Mutating a minibinder against a DPANN group phosphatase

The target was a phosphatase from the DPANN group, or possibly one domain of it.

Target sequence: MITGLQNILDTELEKMIEYIKGDLFDAETDALAHGCNTIGKMNAGIAKEFKKRFPEMYEDYKARCRKGLFLPGKGYIFKNYKKPHIINLGTQCDEGASIYYVEKSLGWLYDSYKEIGLKDVAIPKIASGLGGLEWPDVEKVLKDYFYNSDLLIQVREKD

Starting binder: QELNIDIDEVDLSQLSLEQAQALYAEVEAKGDLDDPDVQPFLAEIKVQKKALKNPIYRRNRARQQQ

Predicted starting complex, target first:
């Protein structure tokens, strides 16, 4: 009985999250998402690569931060002319990353992906770098929202 | 004196704590107060300095550099 229940739960919990060894920016998903501060700078870690590759997104992000329109625990999508679109998740404040803000920003994505029309999103291991958080704790939040969702999450990590 | 640093080209994740401290002091001393990027950059460096003192961040950074 218990063994059979665990097998069913494991299968369902892995349904819509896949782990891919590969560069995040090689993903052919509808969007790429990453964790951001709300200070308005992307000078560290993978955020610096997002700034380099998507300068129009970065200028929009800075403007939102300056206007107080992007706050910790929030999220939004920047729509490029062509896919992928960029999802900025407010996982960090001026004290660093917070599991509370990770949960809130991923919750925003969970609540919004159908209205946006997203079928899949690629992410790095969010907040485990500069945030100083443990990936298993972030991963649990990700699984709690998306394992049985209709949104396919690709977690990408370079070799 | 003028700030010689291109704020948008710095990679904070590659700095030691000593380097981040020196960068903060230079930007604070020489940064143009009317430049809307200077105060956000100081705040970003401050967050990085705190992260460099955090054992979890230090371990995570070391793993990413392997």
């Amino acid at each position: 009985m218990i063994t059979g229940l665990q097998n069913i739960l494991d299968t369902e919990l892995e349904k819509m999250i896949e782990y891919i060894k590969g560069d995040l920016f090689d993903a052919e998903t509808d969007a790429l998402a990453h964790g951001c501060n709300t200070i308005g700078k992307m000078n560290a870690g993978i955020a610096k690569e997002f700034k380099k590759r998507f300068p129009e997104m970065y200028e929009d992000y800075k403007a939102r931060c300056r206007k107080g329109l992007f706050l910790p625990g929030k999220g939004y999508i920047f729509k490029n002319y062509k896919k992928p679109h960029i999802i900025n998740l407010g996982t960090q404040c001026d004290e660093g990353a917070s599991i509370y803000y990770v949960e809130k920003s991923l919750g925003w994505l969970y609540d919004s992906y159908k209205e946006i029309g997203l079928k899949d999103v690629a992410i790095p291991k969010i907040a485990s770098g500069l945030g100083g958080l443990e990936w298993p704790d972030v991963e649990k939040v990700l699984k709690d929202y998306f394992y049985n969702s209709d949104l396919l999450i690709q977690v990408r990590e370079k070799d | 004196q003028e700030l010689n640093i291109d704020i948008d080209e710095v990679d904070l994740s590659q700095l030691s704590l000593e380097q981040a401290q020196a960068l903060y002091a230079e930007v604070e001393a020489k940064g143009d107060l009317d430049d809307p990027d200077v105060q956000p950059f100081l705040a970003e460096i401050k967050v990085q300095k705190k992260a460099l003192k955090n054992p979890i961040y230090r371990r995570n950074r070391a793993r990413q550099q392997q």

Every structure and effect described here comes from computational predictions of the interface, with nothing measured.

The D37→A plus I56→K variant showed far weaker predicted binding than the starting design. Binder D37, on helix 2, had formed salt bridges with target K41, K62 and R66, while I56, on helix 3, lay against target G132 and L133. The variant could not be placed reliably on the target. Removing an acid from that basic patch is a likely cause, although the lysine may have contributed.

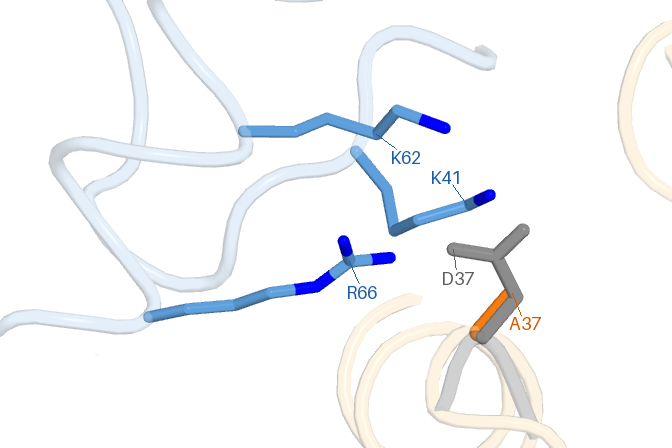
D37→A overlaid on the earlier pose, with the old side chain gray, the new one orange, and target K41, K62 and R66 blue. The close-ups each come from a single predicted structure, whose polar contacts are dashed; the text goes by what most predictions agree on, which may be fewer bonds.

Under Q48→F, the modelled interface became much stronger, and this variant became the incumbent. The glutamine on helix 2 had only grazed target A44 and L130. Phenylalanine should suit those nonpolar neighbours, but it made no consistent target contact here, so its own contacts do not explain the gain. Elsewhere, binder D8 picked up packing against target Y58 and lost a backbone hydrogen bond to target K48.

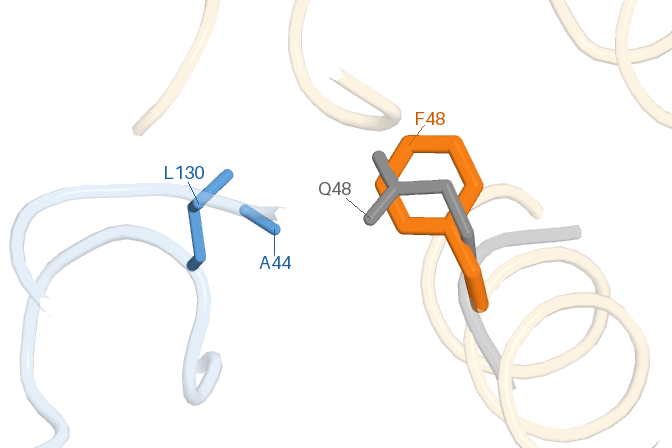
Q48→F with target A44 and L130.

The way I read the prediction, D37→T with K50→H was a large loss for binding. Binder D37 had paired with target K41 and K62, whereas K50 only brushed target D94 and E95. No dependable bound arrangement emerged. I suspect the missing charge at 37, since threonine can hydrogen bond but cannot form a salt bridge.

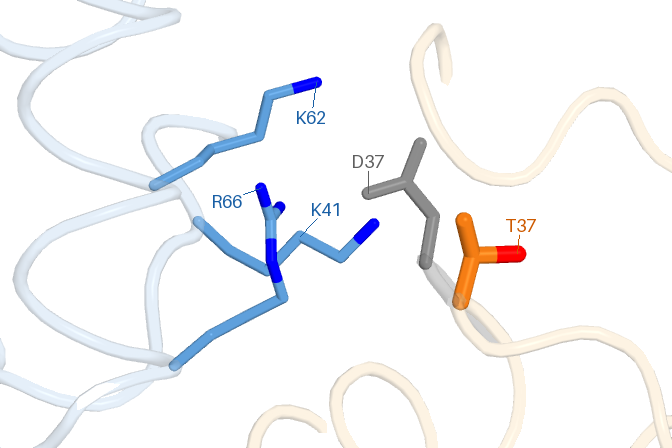
D37→T with target K41, K62 and R66.

With I7→V and E44→D in place, the binder was expected to bind far worse, and its position on the target became uncertain. Binder I7 was a loop residue with little contact, but E44 on helix 2 had packed against target K41 and N43 and hydrogen bonded to the latter's backbone and side chain. Aspartate keeps the charge but is one carbon shorter, so it may have lacked the reach.

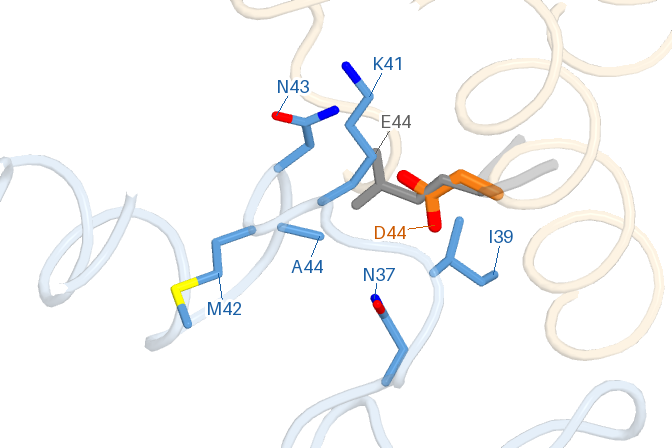
E44→D with the target loop around K41, M42 and N43.

Together, L12→I, P36→A, E44→M and I56→L left a much weaker predicted binder with no convincing placement. Binder L12 had made a backbone-to-backbone hydrogen bond with target N43, which a beta-branched isoleucine could disturb, and methionine cannot reproduce E44's hydrogen bonds to that same residue. Binder P36 had skimmed target R66, and I56 had rested on target G132, L133 and E134. No single mutation can be blamed.

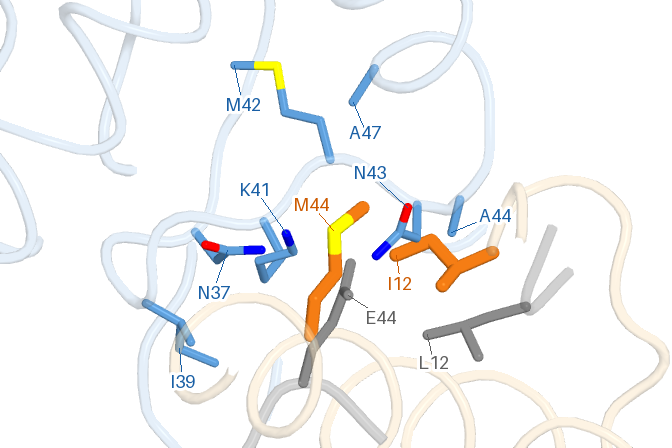
E44→M and L12→I overlaid on the earlier pose, near target K41, M42, N43 and A44.

The E9→D variant showed reduced binding in the prediction. In the binder's loop, E9 had scarcely reached target K48, and the aspartate formed a salt bridge with it. Binder D8, however, traded its bridge to target K51 for one to K62, and binder D37 lost its bridge to target K41. The rearrangement may have cost more than the new contacts returned.

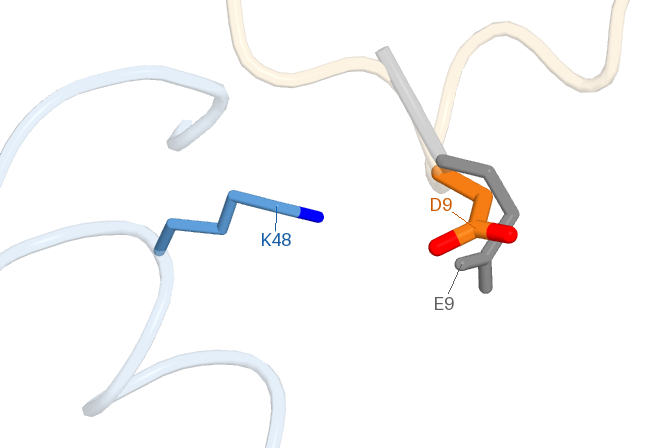
E9→D with target K48.

Under P40→D and I56→D, the computed interface stayed about as strong, and the incumbent was retained. On helix 2, D40 kept the proline's packing against target K41, added target I39 and formed a salt bridge with target R66. Binder D56 gave up the isoleucine's contacts with target G132, L133 and E134. A gain at one site may have cancelled a loss at the other, though the loop's contacts also shifted.

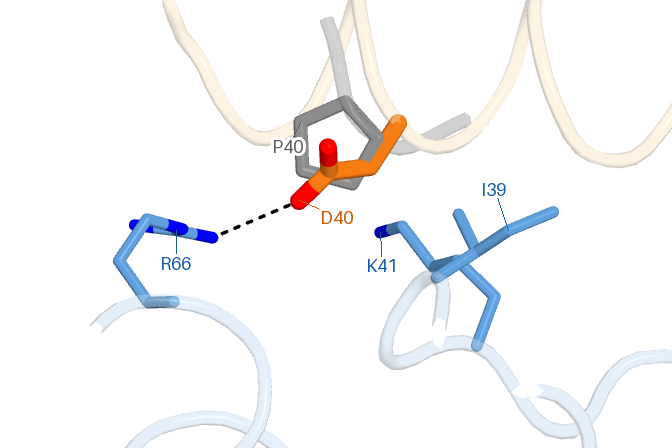
P40→D with target I39, K41 and R66.

As I see it, the combination of S13→N, P40→D, A43→T and N60→W was a predicted gain, and all four were carried forward. Binder N13 exchanged the serine's contact with target L130 for packing against target A44 and a hydrogen bond to the G45 backbone. Binder D40 again bridged to target R66, and T43 sat against target I39 as alanine had. Binder W60 lay on target G129, replacing hydrogen bonds to the S128 and L133 backbones. Glycine leaves room for a flat ring, but the credit cannot be divided among these mutations.

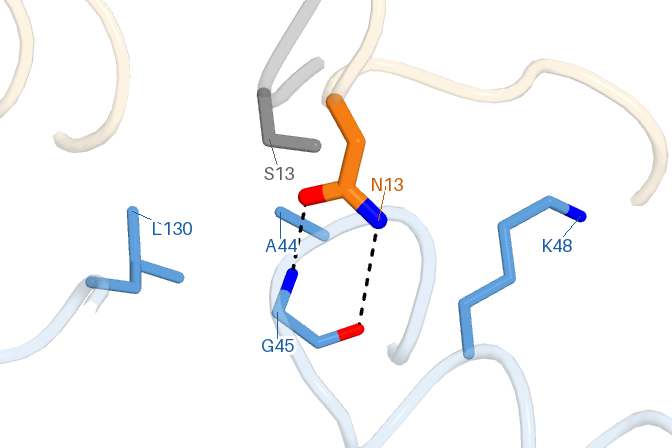
S13→N with target A44, G45, K48 and L130.

With N13→D and I56→T in place, the binder was predicted to bind better and became the incumbent. Binder D13 kept the asparagine's contacts and added a salt bridge to target K48, which binder D11 now also paired with. Binder T56 stayed against target G132 and hydrogen bonded to E134, where isoleucine had only packed. Each mutation supplied a polar partner for a charged target residue, and either could have helped.

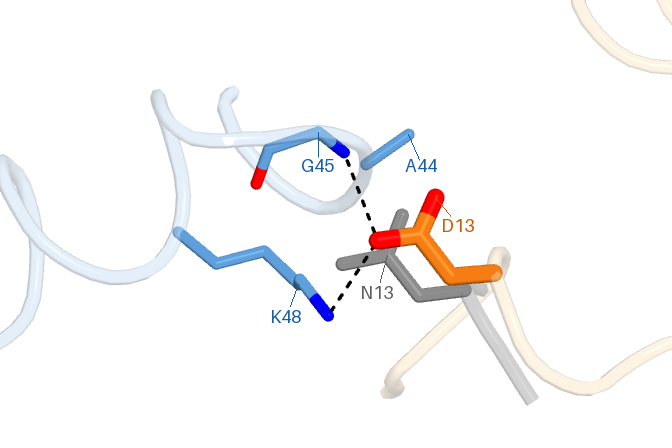
N13→D with target A44, G45 and K48.

D13→I and P36→N left the binder far weaker in the model, without a trustworthy bound structure. Binder D13 had engaged target A44, G45 and K48, and P36 had leaned on target R66. Isoleucine offers neither a charge nor a side-chain hydrogen bond, which could explain the loss, though replacing the proline might also have altered helix 2.

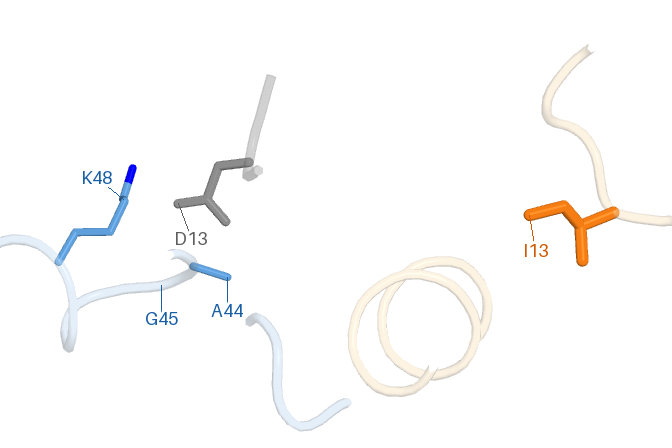
D13→I overlaid on the earlier pose, with target A44, G45 and K48.

The N54→Q plus W60→L variant showed lower predicted binding. Binder Q54, in a loop, packed against target G132 and hydrogen bonded to its backbone, where asparagine had hardly made contact. But L60 only grazed target G129, and binder T56 lost its hydrogen bond to target E134. The glutamine apparently did not make up for these losses.

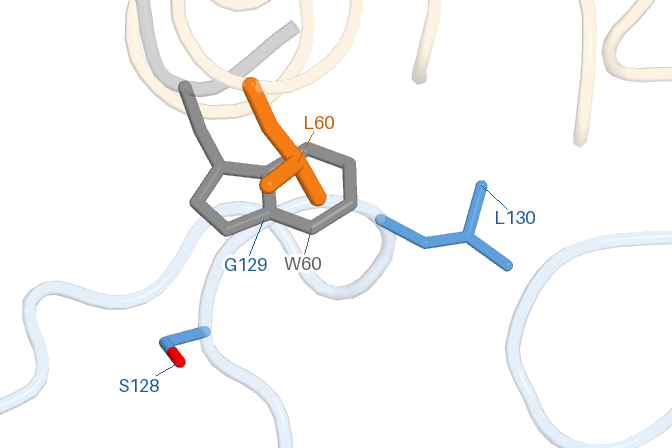
W60→L with target S128, G129 and L130.

Under F48→L, the predicted interface became much weaker. In the incumbent, binder F48 by now packed against both target A44 and L130, while leucine reached only L130. Binder D8 also lost its packing against target Y58 and its salt bridge to K62. This single mutation suggests that the larger ring spanned the two target loops and helped seat the rest of the binder.

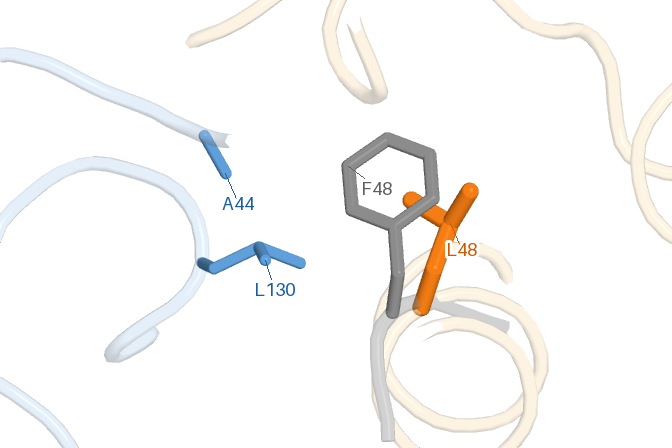
F48→L with target A44 and L130.

To my eye, F41→Y with Y57→E was a large loss for modelled binding. Binder position 41 stayed marginal to target K41 and N43 with either ring. On helix 3, Y57 had covered target G129 and L130, whereas glutamate found no lasting contact, and binder T56 came off target G132. Putting a charge in place of a ring on that uncharged surface seems the likelier cause.

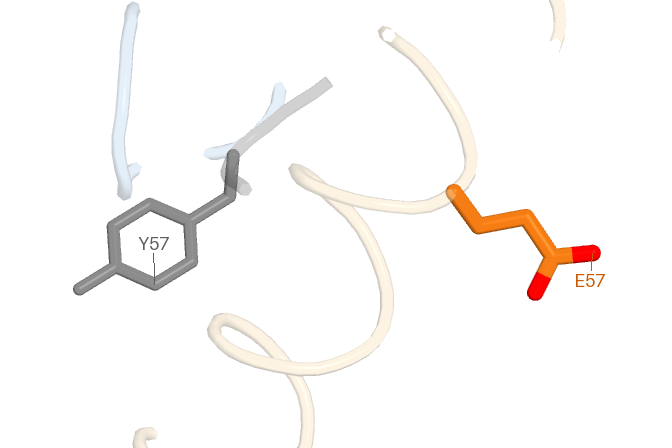
Y57→E with the old binder overlaid on the new pose and no target residue close enough to be drawn.

With D11→I and T56→D in place, the binder was expected to bind much worse and had no well-defined placement. Isoleucine removed the loop charge that had paired with target K48. Binder T56 had touched target G132 and hydrogen bonded to E134, and an aspartate there could repel that glutamate. Aspartate at 56 had been tolerated alongside P40→D, however, so I would not blame it alone.

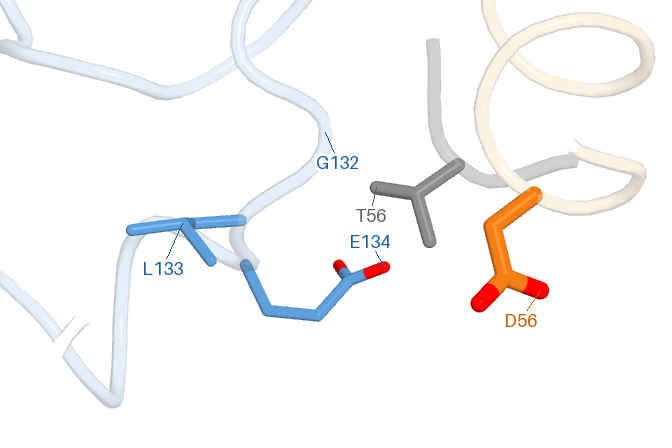
T56→D with target G132, L133 and E134.

E9→Y and D37→E made for a stronger predicted binder, and both were kept. Binder E9 had only brushed target N43, whereas Y9 packed against target K51, whose long aliphatic stem can accommodate a ring. Binder E37 retained the salt bridge to target K41 and switched its other partner from R66 to K62. Unlike alanine or threonine, it preserved the charge facing this patch. Binder V10 also gained a backbone hydrogen bond to target N43. Either mutation could have driven the gain.

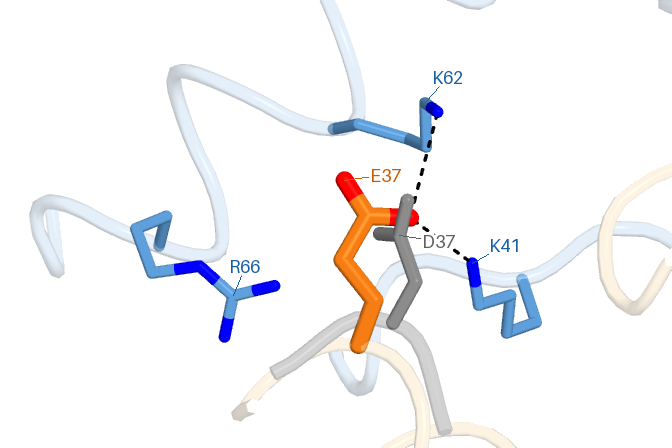
D37→E with target K41, K62 and R66.

The D13→S plus W60→E variant showed sharply reduced binding in the model. Binder S13 kept the hydrogen bond to the target G45 backbone but lost the packing against A44 and K48 and the salt bridge to K48. Binder E60 scarcely met target G129, where the tryptophan had lain. Both sites lost contact, so both may have contributed.

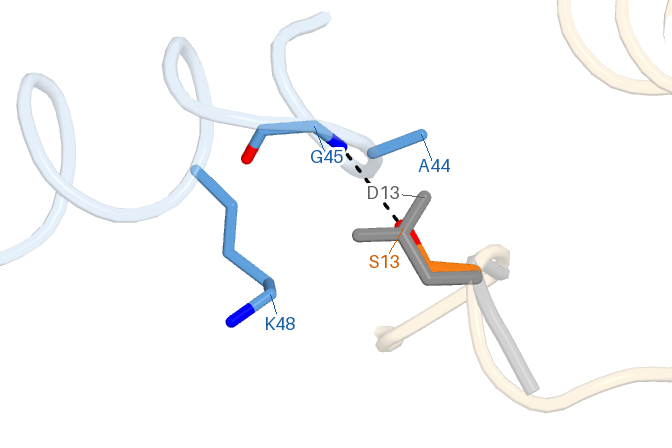
D13→S with target A44, G45 and K48.

Under V10→N, E44→W, T56→E and W60→Y, the computed interface became far weaker, and the binder could not be positioned with confidence. Binder V10 and E44 had both held target N43, and a bulky tryptophan is unlikely to reproduce the glutamate's hydrogen bonds. Binder E56 put an acid where threonine had bonded to target E134, and Y60 offered a smaller ring to target G129. These effects could not be separated.

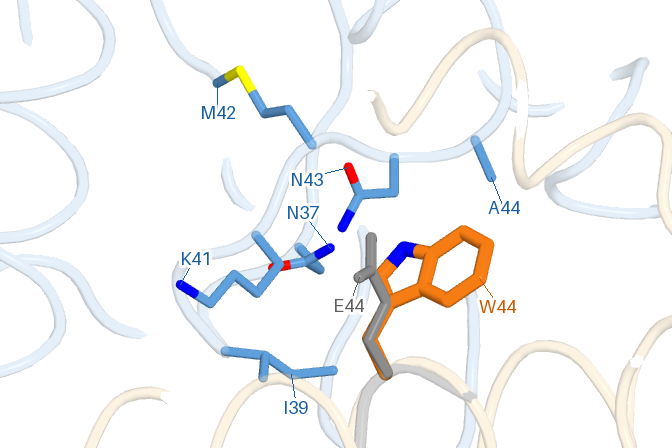
E44→W overlaid on the earlier pose, near target I39, K41 and N43.

My reading is that D8→V, Y9→T, V10→Y and D11→M were together a heavy loss for predicted binding, leaving no reliable complex. Binder D8 had bridged to target K41 and K62 and hydrogen bonded to Y58. Binder Y9, V10 and D11 had engaged target K51, N43 and K48, respectively. Stripping these acids from a loop facing so many lysines probably hurt, although the altered shapes could also have mattered.

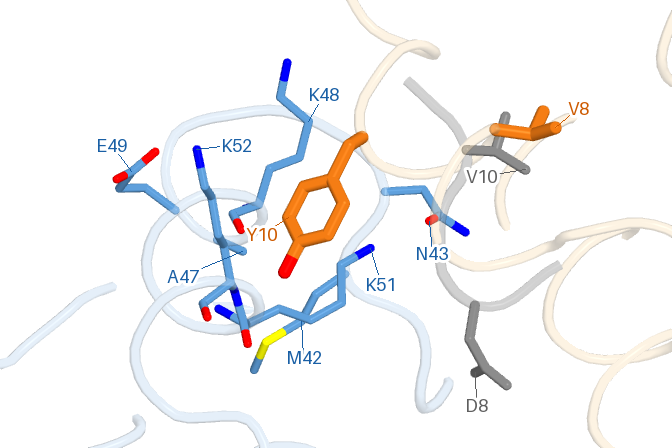
D8→V and V10→Y overlaid on the earlier pose, near target N43, K48 and K51.

The best design overall was the incumbent established by E9→Y and D37→E. Relative to the start it carried E9→Y, S13→D, D37→E, P40→D, A43→T, Q48→F, I56→T and N60→W. It was predicted to bind far better, with a confidently modelled interface.

Final binder: QELNIDIDYVDLDQLSLEQAQALYAEVEAKGDLDDPEVQDFLTEIKVFKKALKNPTYRRWRARQQQ

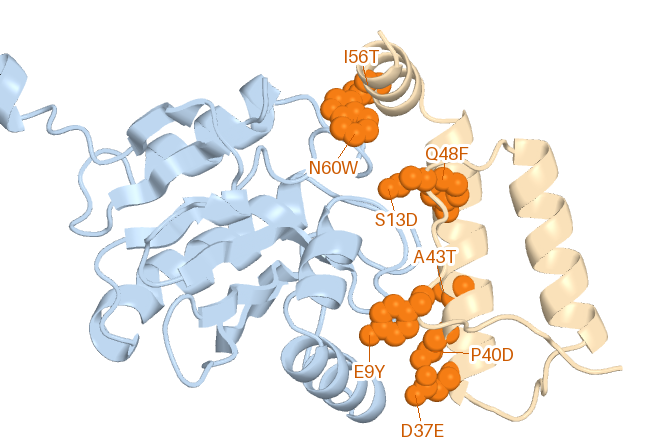
The whole final complex, with the target pale blue, the binder pale orange and the side chains that differ from the start as orange spheres.

For this target, the predictions favored acids facing the basic surface formed by target K41, K48, K62 and R66, supplied by binder D8, D11, D13, E37 and D40. They also favored hydrogen bonds around target N43, from the binder's backbone at I7, V10 and L12 and from a full-length glutamate at 44. Aromatic rings suited the small and nonpolar target residues: binder F48 against A44 and L130, Y57 against G129 and L130, and W60 against G129. Of these, F48 had the clearest support, because single mutations isolated it. Binder T56 and R59 provided polar partners for target E134, and binder Y9 added packing against target K51.

The predictions argued against shrinking binder F48 to leucine or shortening E9 to aspartate. With less certainty, since these mutations came in groups, they also argued against neutralizing the binder's acids at 8, 11, 13 or 37, replacing E44, or giving up the rings at 57 and 60.